Researcher: The target is a DUF86 domain-containing protein from Alphaproteobacteria, possibly one domain of it.
Target sequence: MTRSKREPGDYLNDILENAVTLKSFVQGLSFDDFSADMKTQYAVARALEIIGEATKRIPEDIRNSNPHIPWRKMAGMRDVLTHEYEGVSASILYHTATNEIDQIIEPLRAVVAALDQSD
Starting antibody, heavy-chain and light-chain variable domains: VH: EVQLVESGPALVKPTQTLTLTCSFSGFSLSTSNVAVSWIRQPPGKALEWLALIWIVSGGSYITYSSSLKTRLTISKDTSKSQVVLTMTNMDPVDTATYYCARELNGFLSANDAFGLWGRGTLVTVSS VL: QPVLTQPPSASGTPGQRVTISCSGSSSNIGSYYVSWYQQVPGTAPKLLIYGNTNRASGVPDRFSGSKSATSASLAISGLQSEDEADYYCAAEVYRGDYEEVFGGGTKLTVL

Backbone model:
Amino acid sequence: MTRSKREPGDYLNDILENAVTLKSFVQGLSFDDFSADMKTQYAVARALEIIGEATKRIPEDIRNSNPHIPWRKMAGMRDVLTHEYEGVSASILYHTATNEIDQIIEPLRAVVAALDQSD
Amino acid sequence: EVQLVESGPALVKPTQTLTLTCSFSGFSLSTSNVAVSWIRQPPGKALEWLALIWIVSGGSYITYSSSLKTRLTISKDTSKSQVVLTMTNMDPVDTATYYCARELNGFLSANDAFGLWGRGTLVTVSS
Amino acid sequence: QPVLTQPPSASGTPGQRVTISCSGSSSNIGSYYVSWYQQVPGTAPKLLIYGNTNRASGVPDRFSGSKSATSASLAISGLQSEDEADYYCAAEVYRGDYEEVFGGGTKLTVL
């Protein structure tokens, strides 16, 4: 079994889809609700890890053309979220999902749109 | 309130391994989101970046200067709130003041810089 | 090889405007944010400018940064004697992984 070859736009869409999805996981939750909800914490962490893996596949020229996107931190995200025995702090996961993830969603939509136009 | 302090030997002989420690006060590495670099400056010369470790609740991401990668190891000790740099096979040209420095921005910020520096520690490599 | 080029020295008199340049390439300044550091002799560097144009906390508004294509500039207006220091630009670069690179530094003399 072989995987089909994926275009840079496919990885960008994976990032975007997971960013939007993890935001929906925390919609309407207080921090206290989120802190008591291990299932949702795991779902947010997993979405961030997928974002990290997909970012590592983004070509250098796309990254270099879009310096306002935090490519280094996105690419390192799986590495920092992977723990042998313990997960990432609920406070970091919640803040990322509620306050920071929006900063990458619209810029990523613009990158995807630019690639479609150059088709 | 938050401080970084470098410590290590003032004198190292050629071929020995240098071990430097960056100690933190004012927060815990086990619950924090922090990125720390080591940067050196030979006397009278320019700054040179060596390595970075990004620590999130005890997990980490590491990068090295490509020209020095084979000689460098950066690691963390969360129980001591420390970051450790080792550099193998020291040579007199490695004589420098060694700094640790912290980025200021958050988890998903592209707009980072070294906003907090330690005072530096001079390491002389001589017979 | 050095990636970011700065003039080794600059000078001005009190009250003048001085500009320090930082020349790079499309793979560093052209693609990544630039930061600027001040280093008074015998002390650690201090962050002045990040994100090309943003002043760090406590930095007077007479310090400003700009970026055009693959070059960046630090401008100091209303030059003061305490501005005498070394100034470094810095940017990220990708060489198989992300690295930071510093310019060679500029010694600013206030006449």
């Amino acid at each position: 079994m072989t995987r089909s070859k994926r275009e840079p736009g496919d990885y960008l869409n994976d990032i975007l889809e997971n960013a939007v999805t993890l935001k929906s996981f925390v919609q309407g939750l207080s921090f206290d609700d989120f802190s008591a909800d291990m299932k949702t914490q795991y779902a947010v962490a997993r979405a961030l890890e997928i974002i990290g893996e997909a970012t590592k596949r983004i070509p250098e020229d796309i990254r270099n053309s879009n310096p306002h996107i935090p490519w280094r931190k996105m690419a390192g995200m799986r590495d920092v979220l992977t723990h042998e025995y313990e997960g990432v702090s609920a406070s970091i996961l919640y803040h990322t999902a509620t306050n920071e993830i929006d900063q990458i969603i619209e810029p990523l939509r613009a990158v995807v749109a630019a690639l479609d136009q150059s088709d | 309130e938050v401080q970084l302090v470098e410590s290590g030997p003032a004198l190292v002989k050629p071929t020995q391994t240098l071990t430097l420690t960056c100690s933190f006060s004012g927060f815990s590495l086990s619950t924090s989101n922090v990125a720390v670099s080591w940067i050196r400056q030979p006397p009278g010369k320019a700054l040179e970046w060596l390595a970075l470790i990004w620590i999130v609740s005890g997990g980490s991401y590491i990068t090295y200067s490509s020209s020095l990668k084979t000689r460098l190891t950066i690691s963390k000790d969360t129980s001591k709130s420390q970051v450790v740099l080792t550099m193998t096979n020291m040579d007199p040209v490695d004589t420098a003041t060694y700094y640790c420095a912290r980025e200021l921005n958050g988890f998903l910020s592209a707009n980072d810089a070294f906003g907090l520096w330690g005072r530096g520690t001079l390491v002389t490599v001589s017979s | 090889q050095p990636v970011l080029t700065q003039p080794p020295s600059a000078s001005g008199t009190p009250g003048q405007r001085v500009t320090i340049s930082c020349s790079g390439s499309s793979s560093n300044i052209g693609s990544y944010y630039v930061s600027w550091y001040q280093q008074v002799p015998g002390t650690a560097p201090k962050l002045l400018i990040y994100g090309n144009t943003n002043r760090a906390s406590g930095v007077p508004d007479r310090f400003s940064g700009s970026k055009s294509a693959t070059s960046a500039s630090l401008a100091i207006s209303g030059l003061q004697s305490e501005d005498e220091a070394d100034y470094y630009c810095a940017a990220e670069v990708y060489r198989g992984d992300y690295e930071e690179v510093f310019g060679g530094g500029t010694k600013l003399t206030v006449l």
Everything said here about structure and binding is inferred by computation; none of it has been observed in an experiment.

Researcher: Residues are numbered sequentially along each chain. The starting design is the reference, and the first variant is heavy-chain S32I/F107Q. What does each old residue do?

Modeller: In CDR-H1, S32 only grazes target I92. In CDR-H3, F107 lies against target M77, I92 and T96, and its backbone hydrogen-bonds to E100. The variant ranks far worse, so the starting design remains the reference. The model finds no trustworthy placement for it, so there are no new contacts to read. A likely factor is that glutamine brings a polar group to a largely nonpolar spot, though S32I changes too.

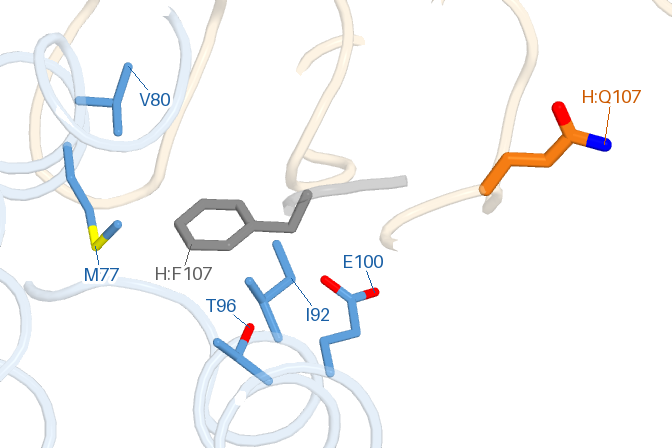
Heavy-chain F107Q laid onto the earlier design's pose, with the old side chain gray, the new one orange and target M77, V80, I92, T96 and E100 blue. Throughout, dashed lines are the polar contacts of just the one model drawn; the text counts only contacts that most of the models share.

Researcher: Next, heavy-chain Y61L/G106L, against the same reference.

Modeller: Y61, in CDR-H2, rests on target G76 and D79. G106, in CDR-H3, has no side chain to offer, but its backbone hydrogen-bonds to K73. This variant is expected to reduce affinity by a large margin, and the reference stands. Again no reliable pose emerges. Leucine at 106 may be too bulky where glycine fits, but the two edits can't be separated.

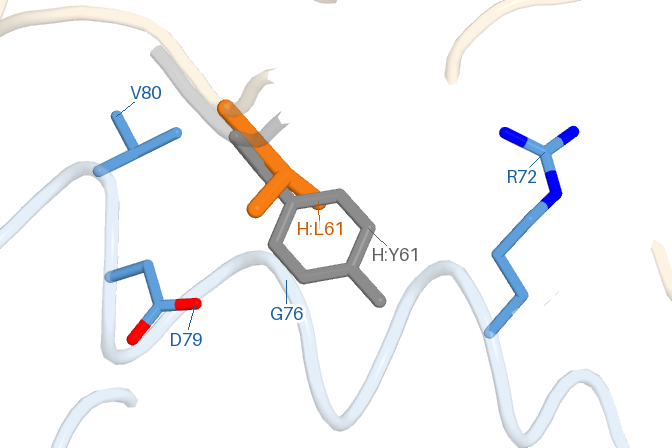
Close-up of heavy-chain Y61L with target R72, G76, D79 and V80.

Researcher: What about heavy-chain G59Y/L104R?

Modeller: G59 is a CDR-H2 residue lightly touching target D79, V80 and H83. L104, in CDR-H3, has no lasting contact with the target. Compared with the unchanged reference, the variant ranks far worse, and its placement is too uncertain to interpret. Tyrosine is much larger than glycine, so crowding at 59 is a reasonable guess; the effect of arginine at 104 remains unknown.

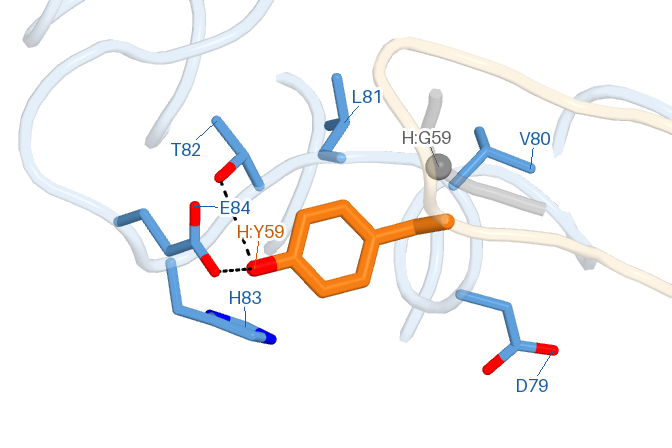
Close-up of heavy-chain G59Y with target D79, V80, L81, T82, H83 and E84.

Researcher: Position 59 again, now with a positive charge: heavy-chain G59K/F107I.

Modeller: G59 has the same light contacts with D79, V80 and H83, and F107 the same hold on M77, I92, T96 and E100. The variant ranks worse, though not drastically, and isn't carried forward. Lysine might have been drawn to the acidic D79, but without a dependable pose the contacts can't explain the result, or say which edit is responsible.

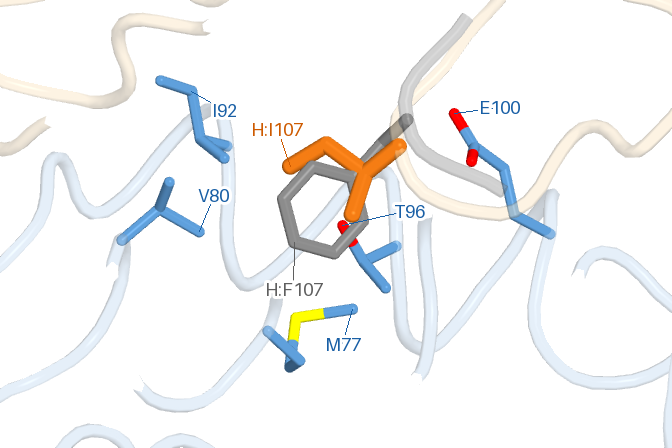
Close-up of heavy-chain F107I with target M77, V80, I92, T96 and E100.

Researcher: Now one edit on each chain: heavy-chain S57T with light-chain Y94D.

Modeller: In CDR-H2, S57 touches target V88, and its side chain hydrogen-bonds to the backbone of S89. In CDR-L3, Y94 sits against target E60. The variant ranks far worse than the starting design, which stays the reference. No pose is reliable here either. One plausible cause is charge: aspartate replaces an aromatic ring beside the acidic E60, and like charges repel. The threonine edit isn't cleared, however.

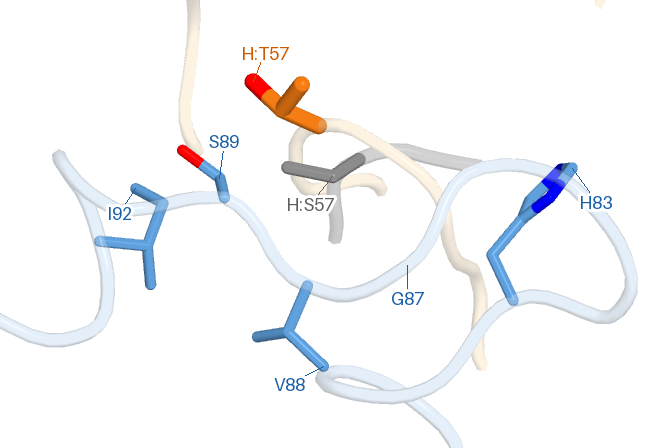
Close-up of heavy-chain S57T with target H83, G87, V88, S89 and I92.

Researcher: Heavy-chain F107I returns, this time with light-chain Y33I.

Modeller: F107 still meets M77, I92 and T96, with its backbone bonded to E100. Y33, in CDR-L1, leans on target H68. This pair ranks far better and becomes the new reference. I107 touches I92 and E100 and keeps the backbone hydrogen bond; I33 now meets P67. Elsewhere, heavy-chain Y61 and light-chain E92 gain contact with R72, and light-chain Y94 with R63, while light-chain S31 lets go of N64. Isoleucine is nonpolar and compact, which may suit both places, but the gain belongs to the pair.

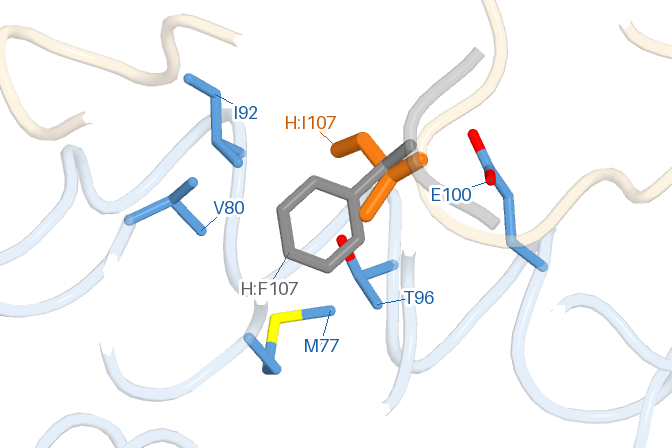
Close-up of heavy-chain F107I, in the variant that also carries light-chain Y33I, with target M77, V80, I92, T96 and E100.

Researcher: On that new reference, heavy-chain Y61A with light-chain I29V?

Modeller: Y61 now touches R72, G76 and D79. I29, in CDR-L1, has no steady contact with the target, and neither does its replacement. The variant ranks better and is carried forward as the reference. A61 keeps only G76. Heavy-chain L52 now reaches R72, and light-chain Y94 gains W71 and a side-chain hydrogen bond to the backbone of R72, while losing E60. Light-chain E92 gives up its salt bridge with R72. Perhaps the smaller alanine leaves room for these shifts, though I29V could contribute.

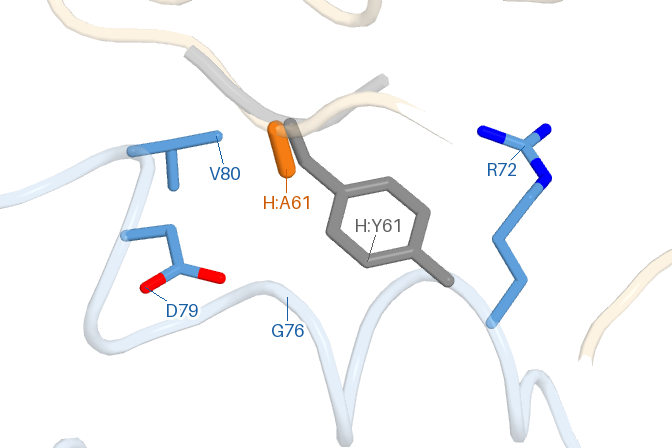
Close-up of heavy-chain Y61A with target R72, G76, D79 and V80.

Researcher: Then heavy-chain V56M/light-chain G96H.

Modeller: V56, in CDR-H2, lies on target V80 and I92. G96, in CDR-L3, makes backbone hydrogen bonds to E60 and R63. The variant ranks level with the reference, so it isn't adopted. Both new residues keep those contacts, while heavy-chain I107 loses its backbone bond to E100. Methionine, like valine, is nonpolar, which probably explains why the V80 and I92 contacts survive.

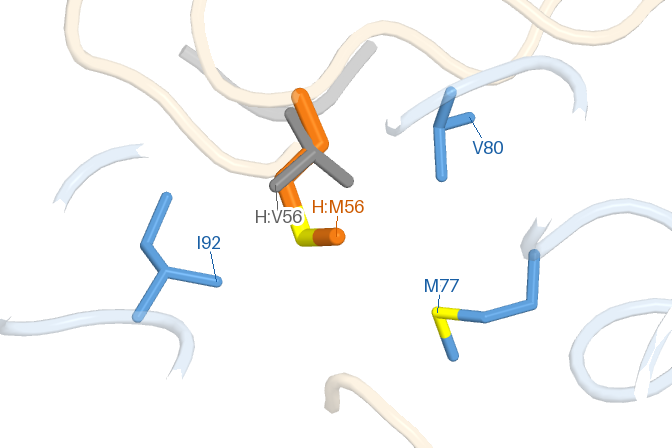
Close-up of heavy-chain V56M with target M77, V80 and I92.

Researcher: And heavy-chain L52W/A110M?

Modeller: L52, in CDR-H2, touches R72; A110, in CDR-H3, touches H68 and P70. The variant is expected to reduce affinity, and the reference is kept. W52 still meets R72, but M110 keeps only P70. Heavy-chain S109 loses its hydrogen bonds to K73, and light-chain I33 loses H68. Light-chain E92 regains its salt bridge with R72, and Y94 regains E60, without rescuing the ranking. Both new side chains are larger, so they may push neighbouring contacts out of place.

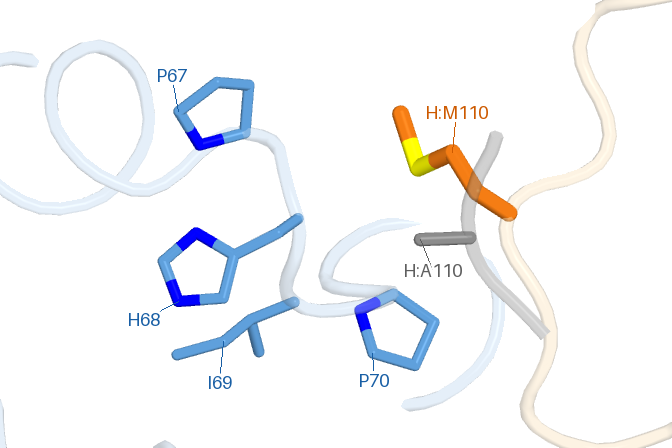
Close-up of heavy-chain A110M with target P67, H68, I69 and P70.

Researcher: Two neighbours in CDR-H3 next: heavy-chain I107L/L108N.

Modeller: I107 touches E100 and bonds to it through its backbone. L108 reaches K73, M74, M77, T96, E100 and I101, also with a backbone bond to E100. The variant ranks worse, and the reference holds. L107 touches P70, K73, E100 and Q103, but N108 merely skims Q103. S109 swaps its K73 hydrogen bonds for side-chain bonds to the backbones of P67 and H68, and A110 loses P70. Polar asparagine is probably a poor stand-in for leucine's broad nonpolar contact, although I107L is not excluded.

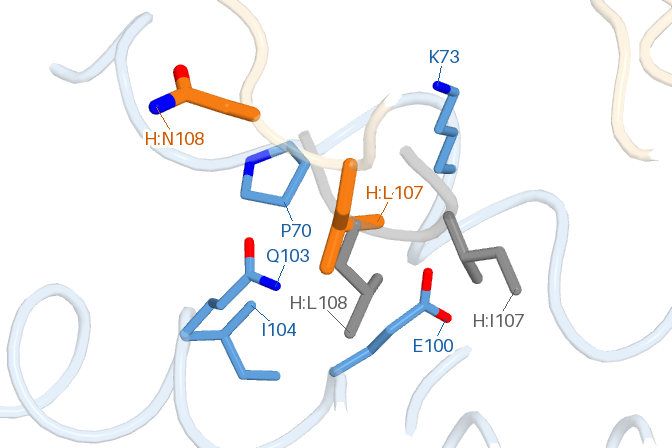
Close-up of heavy-chain I107L/L108N, with the old binder laid onto the new pose and target P70, K73, E100, Q103 and I104.

Researcher: Over to CDR-L3, with light-chain V93Y/Y98D.

Modeller: V93 has slight contact with N64, and Y98 sits against R72. The variant ranks far worse, so nothing carries over. Y93 makes firmer contact with N64, D98 still touches R72, and E92 recovers its salt bridge there. Y94 trades W71 for E60, and heavy-chain S109 loses its hydrogen bonds to K73. An acid near R72 looks favorable on charge alone, so these contacts don't account for the size of the drop.

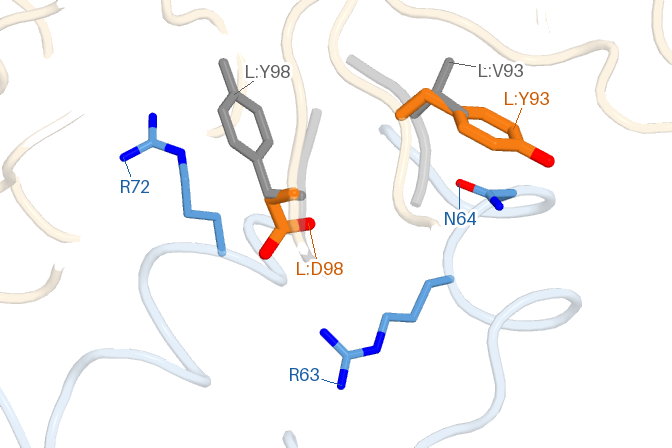
Close-up of light-chain V93Y/Y98D with target R63, N64 and R72.

Researcher: What does heavy-chain G58L with light-chain V93T do?

Modeller: G58, in CDR-H2, just brushes H83, and V93 has its slight touch on N64. This variant also ranks far worse than the reference. L58 lands against E86, and T93 has no steady contact. Light-chain S31 and Y32 both gain hydrogen bonds to N64, but heavy-chain L52 loses R72, S109 loses its side-chain bond to K73, and light-chain I33 loses P67. Nonpolar leucine beside a charged glutamate is a plausible weak point, with V93T still in the mix.

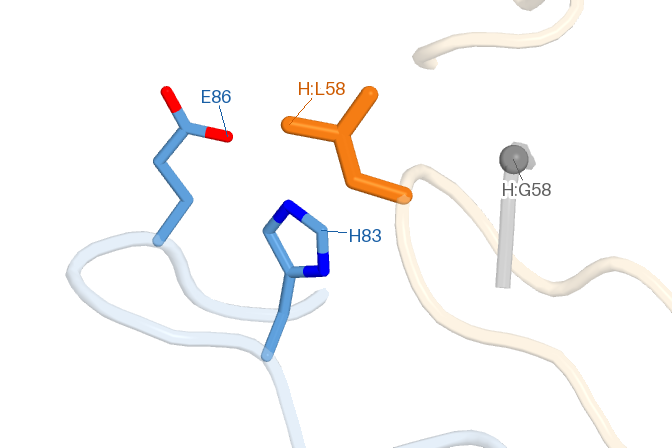
Close-up of heavy-chain G58L with target H83 and E86.

Researcher: Light-chain Y32I/Y94L removes two tyrosines. What are they doing?

Modeller: Y32, in CDR-L1, hardly contacts P67. Y94 touches R63, N64, W71 and R72, with a backbone hydrogen bond to N64 and a side-chain bond to the backbone of R72. Predicted affinity is essentially unchanged, and the reference stays. I32 has no steady contact; L94 touches E60 and R63 and keeps the backbone bond to N64. Leucine can't replace the tyrosine's side-chain hydrogen bond, but the regained E92 salt bridge with R72 may compensate. Heavy-chain S57 also regains V88, while S109 loses its backbone bond to K73 and light-chain G96 its bond to R63.

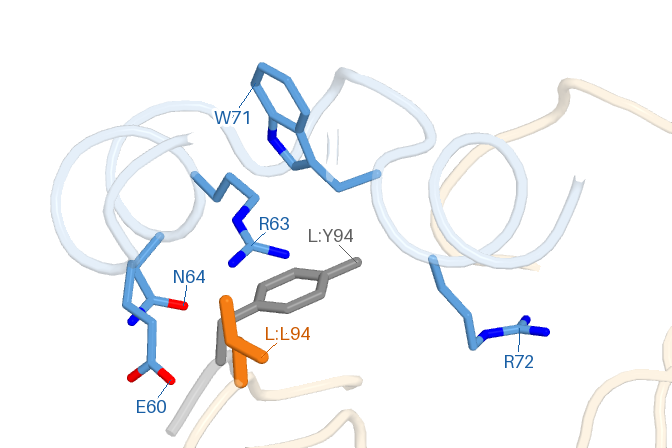
Close-up of light-chain Y94L with target E60, R63, N64, W71 and R72.

Researcher: Now two acids: heavy-chain A110E with light-chain I33E.

Modeller: A110 touches H68 and P70, and I33 touches P67 and H68. The variant ranks far worse; the reference is unchanged. E110 retains only a faint touch on H68, and E33 has no steady contact. S109 loses its side-chain bond to K73, and Y94 loses W71 and its backbone bond to N64, outweighing new hydrogen bonds from heavy-chain S57 to S89 and light-chain S31 to N64. Charged side chains are likely a poor match for the nonpolar contact with the prolines.

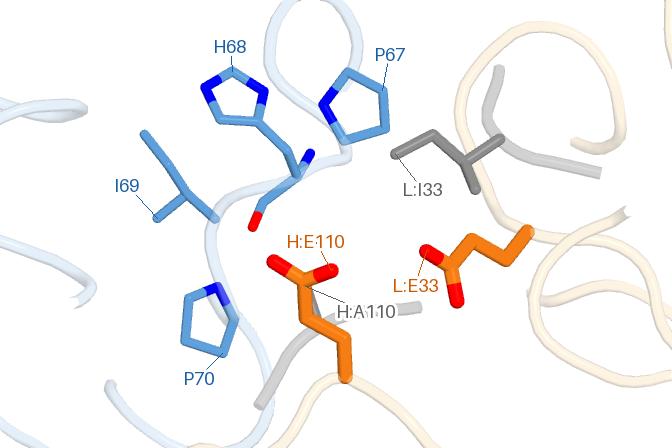
Close-up of heavy-chain A110E and light-chain I33E with target P67, H68, I69 and P70.

Researcher: Position 98 again, this time nonpolar: light-chain R95Y/Y98L.

Modeller: R95 has minor contact with E60, and Y98 rests on R72. The variant is expected to reduce affinity strongly and is dropped. Y95 and L98 keep those same partners, and E92 regains its salt bridge with R72. Against that, S109 loses its side-chain bond to K73, Y94 loses R72, and G96 loses its backbone bond to R63. Removing arginine's positive charge near E60 may hurt, but the direct contacts barely explain so large a fall.

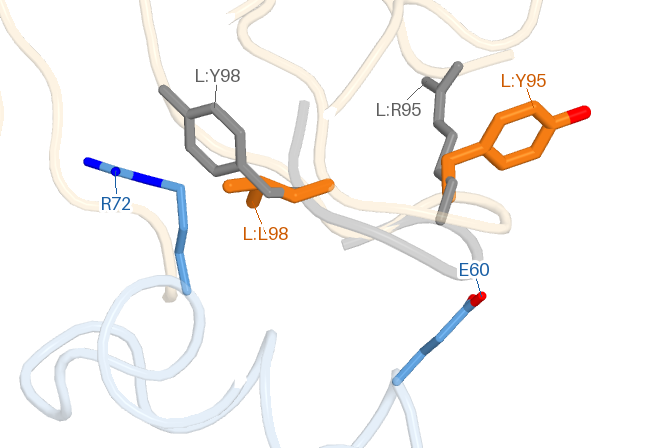
Close-up of light-chain R95Y/Y98L with target E60 and R72.

Researcher: Heavy-chain V56W with light-chain Y94Q?

Modeller: V56 lies on V80 and I92, while Y94 has its contacts with R63, N64, W71 and R72 and both hydrogen bonds. The variant ranks far worse, leaving the reference in place, and no dependable pose is available. Tryptophan is far bulkier than valine and may not fit; glutamine also gives up the aromatic ring, so either edit could matter.

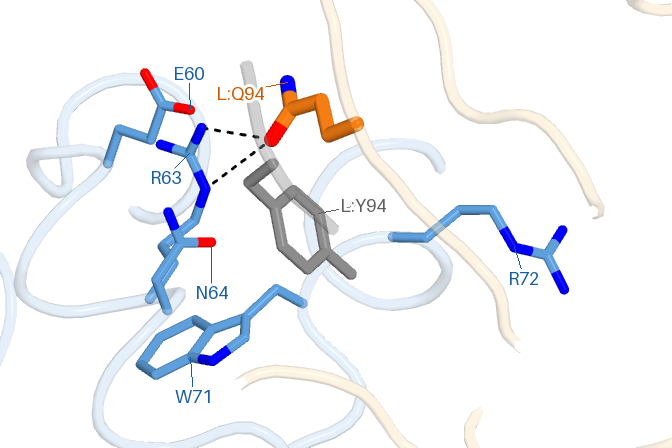
Close-up of light-chain Y94Q with target E60, R63, N64, W71 and R72.

Researcher: And heavy-chain A61P/I107M?

Modeller: A61 touches G76; I107 touches E100 and bonds to it through its backbone. The variant ranks far worse and is not adopted. P61 shifts to V80, while M107 meets M77, I92 and T96 and keeps its backbone bond to E100. V56 loses I92, S109 its side-chain bond to K73, and Y94 its backbone bond to N64. Proline's rigidity may disturb CDR-H2, but the contacts gained at 107 leave the result only partly explained.

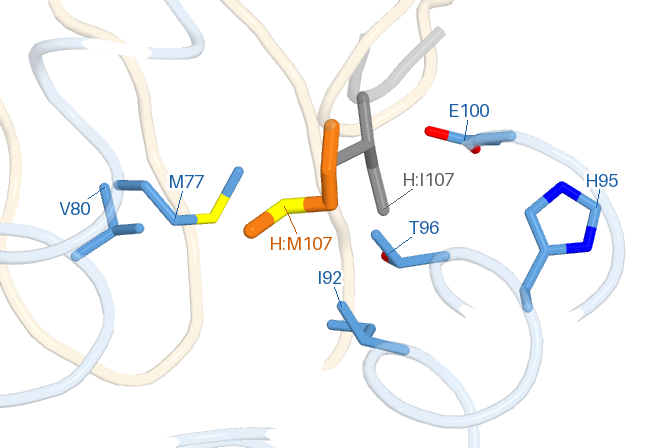
Close-up of heavy-chain I107M with target M77, V80, I92, H95, T96 and E100.

Researcher: Which design is the overall best?

Modeller: The reference carrying heavy-chain Y61A/F107I and light-chain I29V/Y33I. It ranks far better than the starting design.
Final heavy-chain and light-chain sequences: VH: EVQLVESGPALVKPTQTLTLTCSFSGFSLSTSNVAVSWIRQPPGKALEWLALIWIVSGGSAITYSSSLKTRLTISKDTSKSQVVLTMTNMDPVDTATYYCARELNGILSANDAFGLWGRGTLVTVSS VL: QPVLTQPPSASGTPGQRVTISCSGSSSNVGSYIVSWYQQVPGTAPKLLIYGNTNRASGVPDRFSGSKSATSASLAISGLQSEDEADYYCAAEVYRGDYEEVFGGGTKLTVL

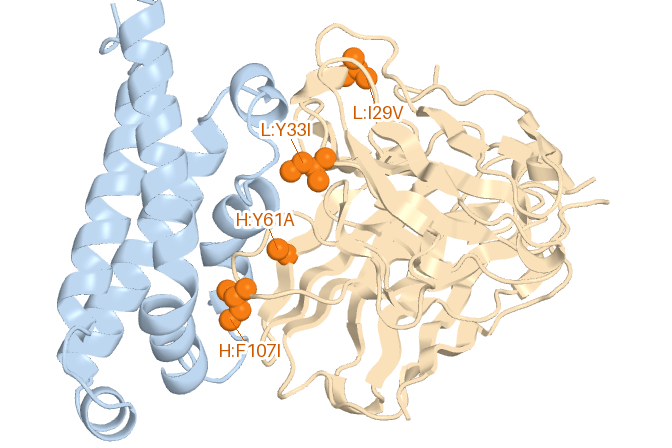
The whole final complex, with the target pale blue, the binder pale orange and the side chains that differ from the start shown as orange spheres.

Researcher: So what does this target want from a binder?

Modeller: The predictions favor a nonpolar CDR-H3 tip. Heavy-chain L108 spreads over M74, M77, T96 and I101, and the variant that makes it asparagine ranks worse. At 107, isoleucine is in the best design; glutamine, leucine and methionine appear only in losing variants, each with a second edit. A110 is best left small and uncharged.

In CDR-H2, position 56 wants a modest nonpolar side chain: valine or methionine serves, while tryptophan appears in a far worse variant. Alanine is the favored choice at 61, where leucine and proline both occur in losing pairs. Glycines 58, 59 and 106 are safest kept, though no trial isolates them.

Around the basic R72 and K73, heavy-chain E103 and D112 form predicted salt bridges that no edit tests. Light-chain E92 can add another, but variants that regain it rank no better than the reference.

On the light chain, I33 suits P67 and H68, and glutamate there is best avoided. Position 94 accepts tyrosine or leucine, whereas aspartate and glutamine occur in far worse variants. Y98 is worth keeping, since both variants that replace it fall sharply, for reasons the contacts don't settle. Because every trial pairs two edits, these remain computed preferences, not proven rules.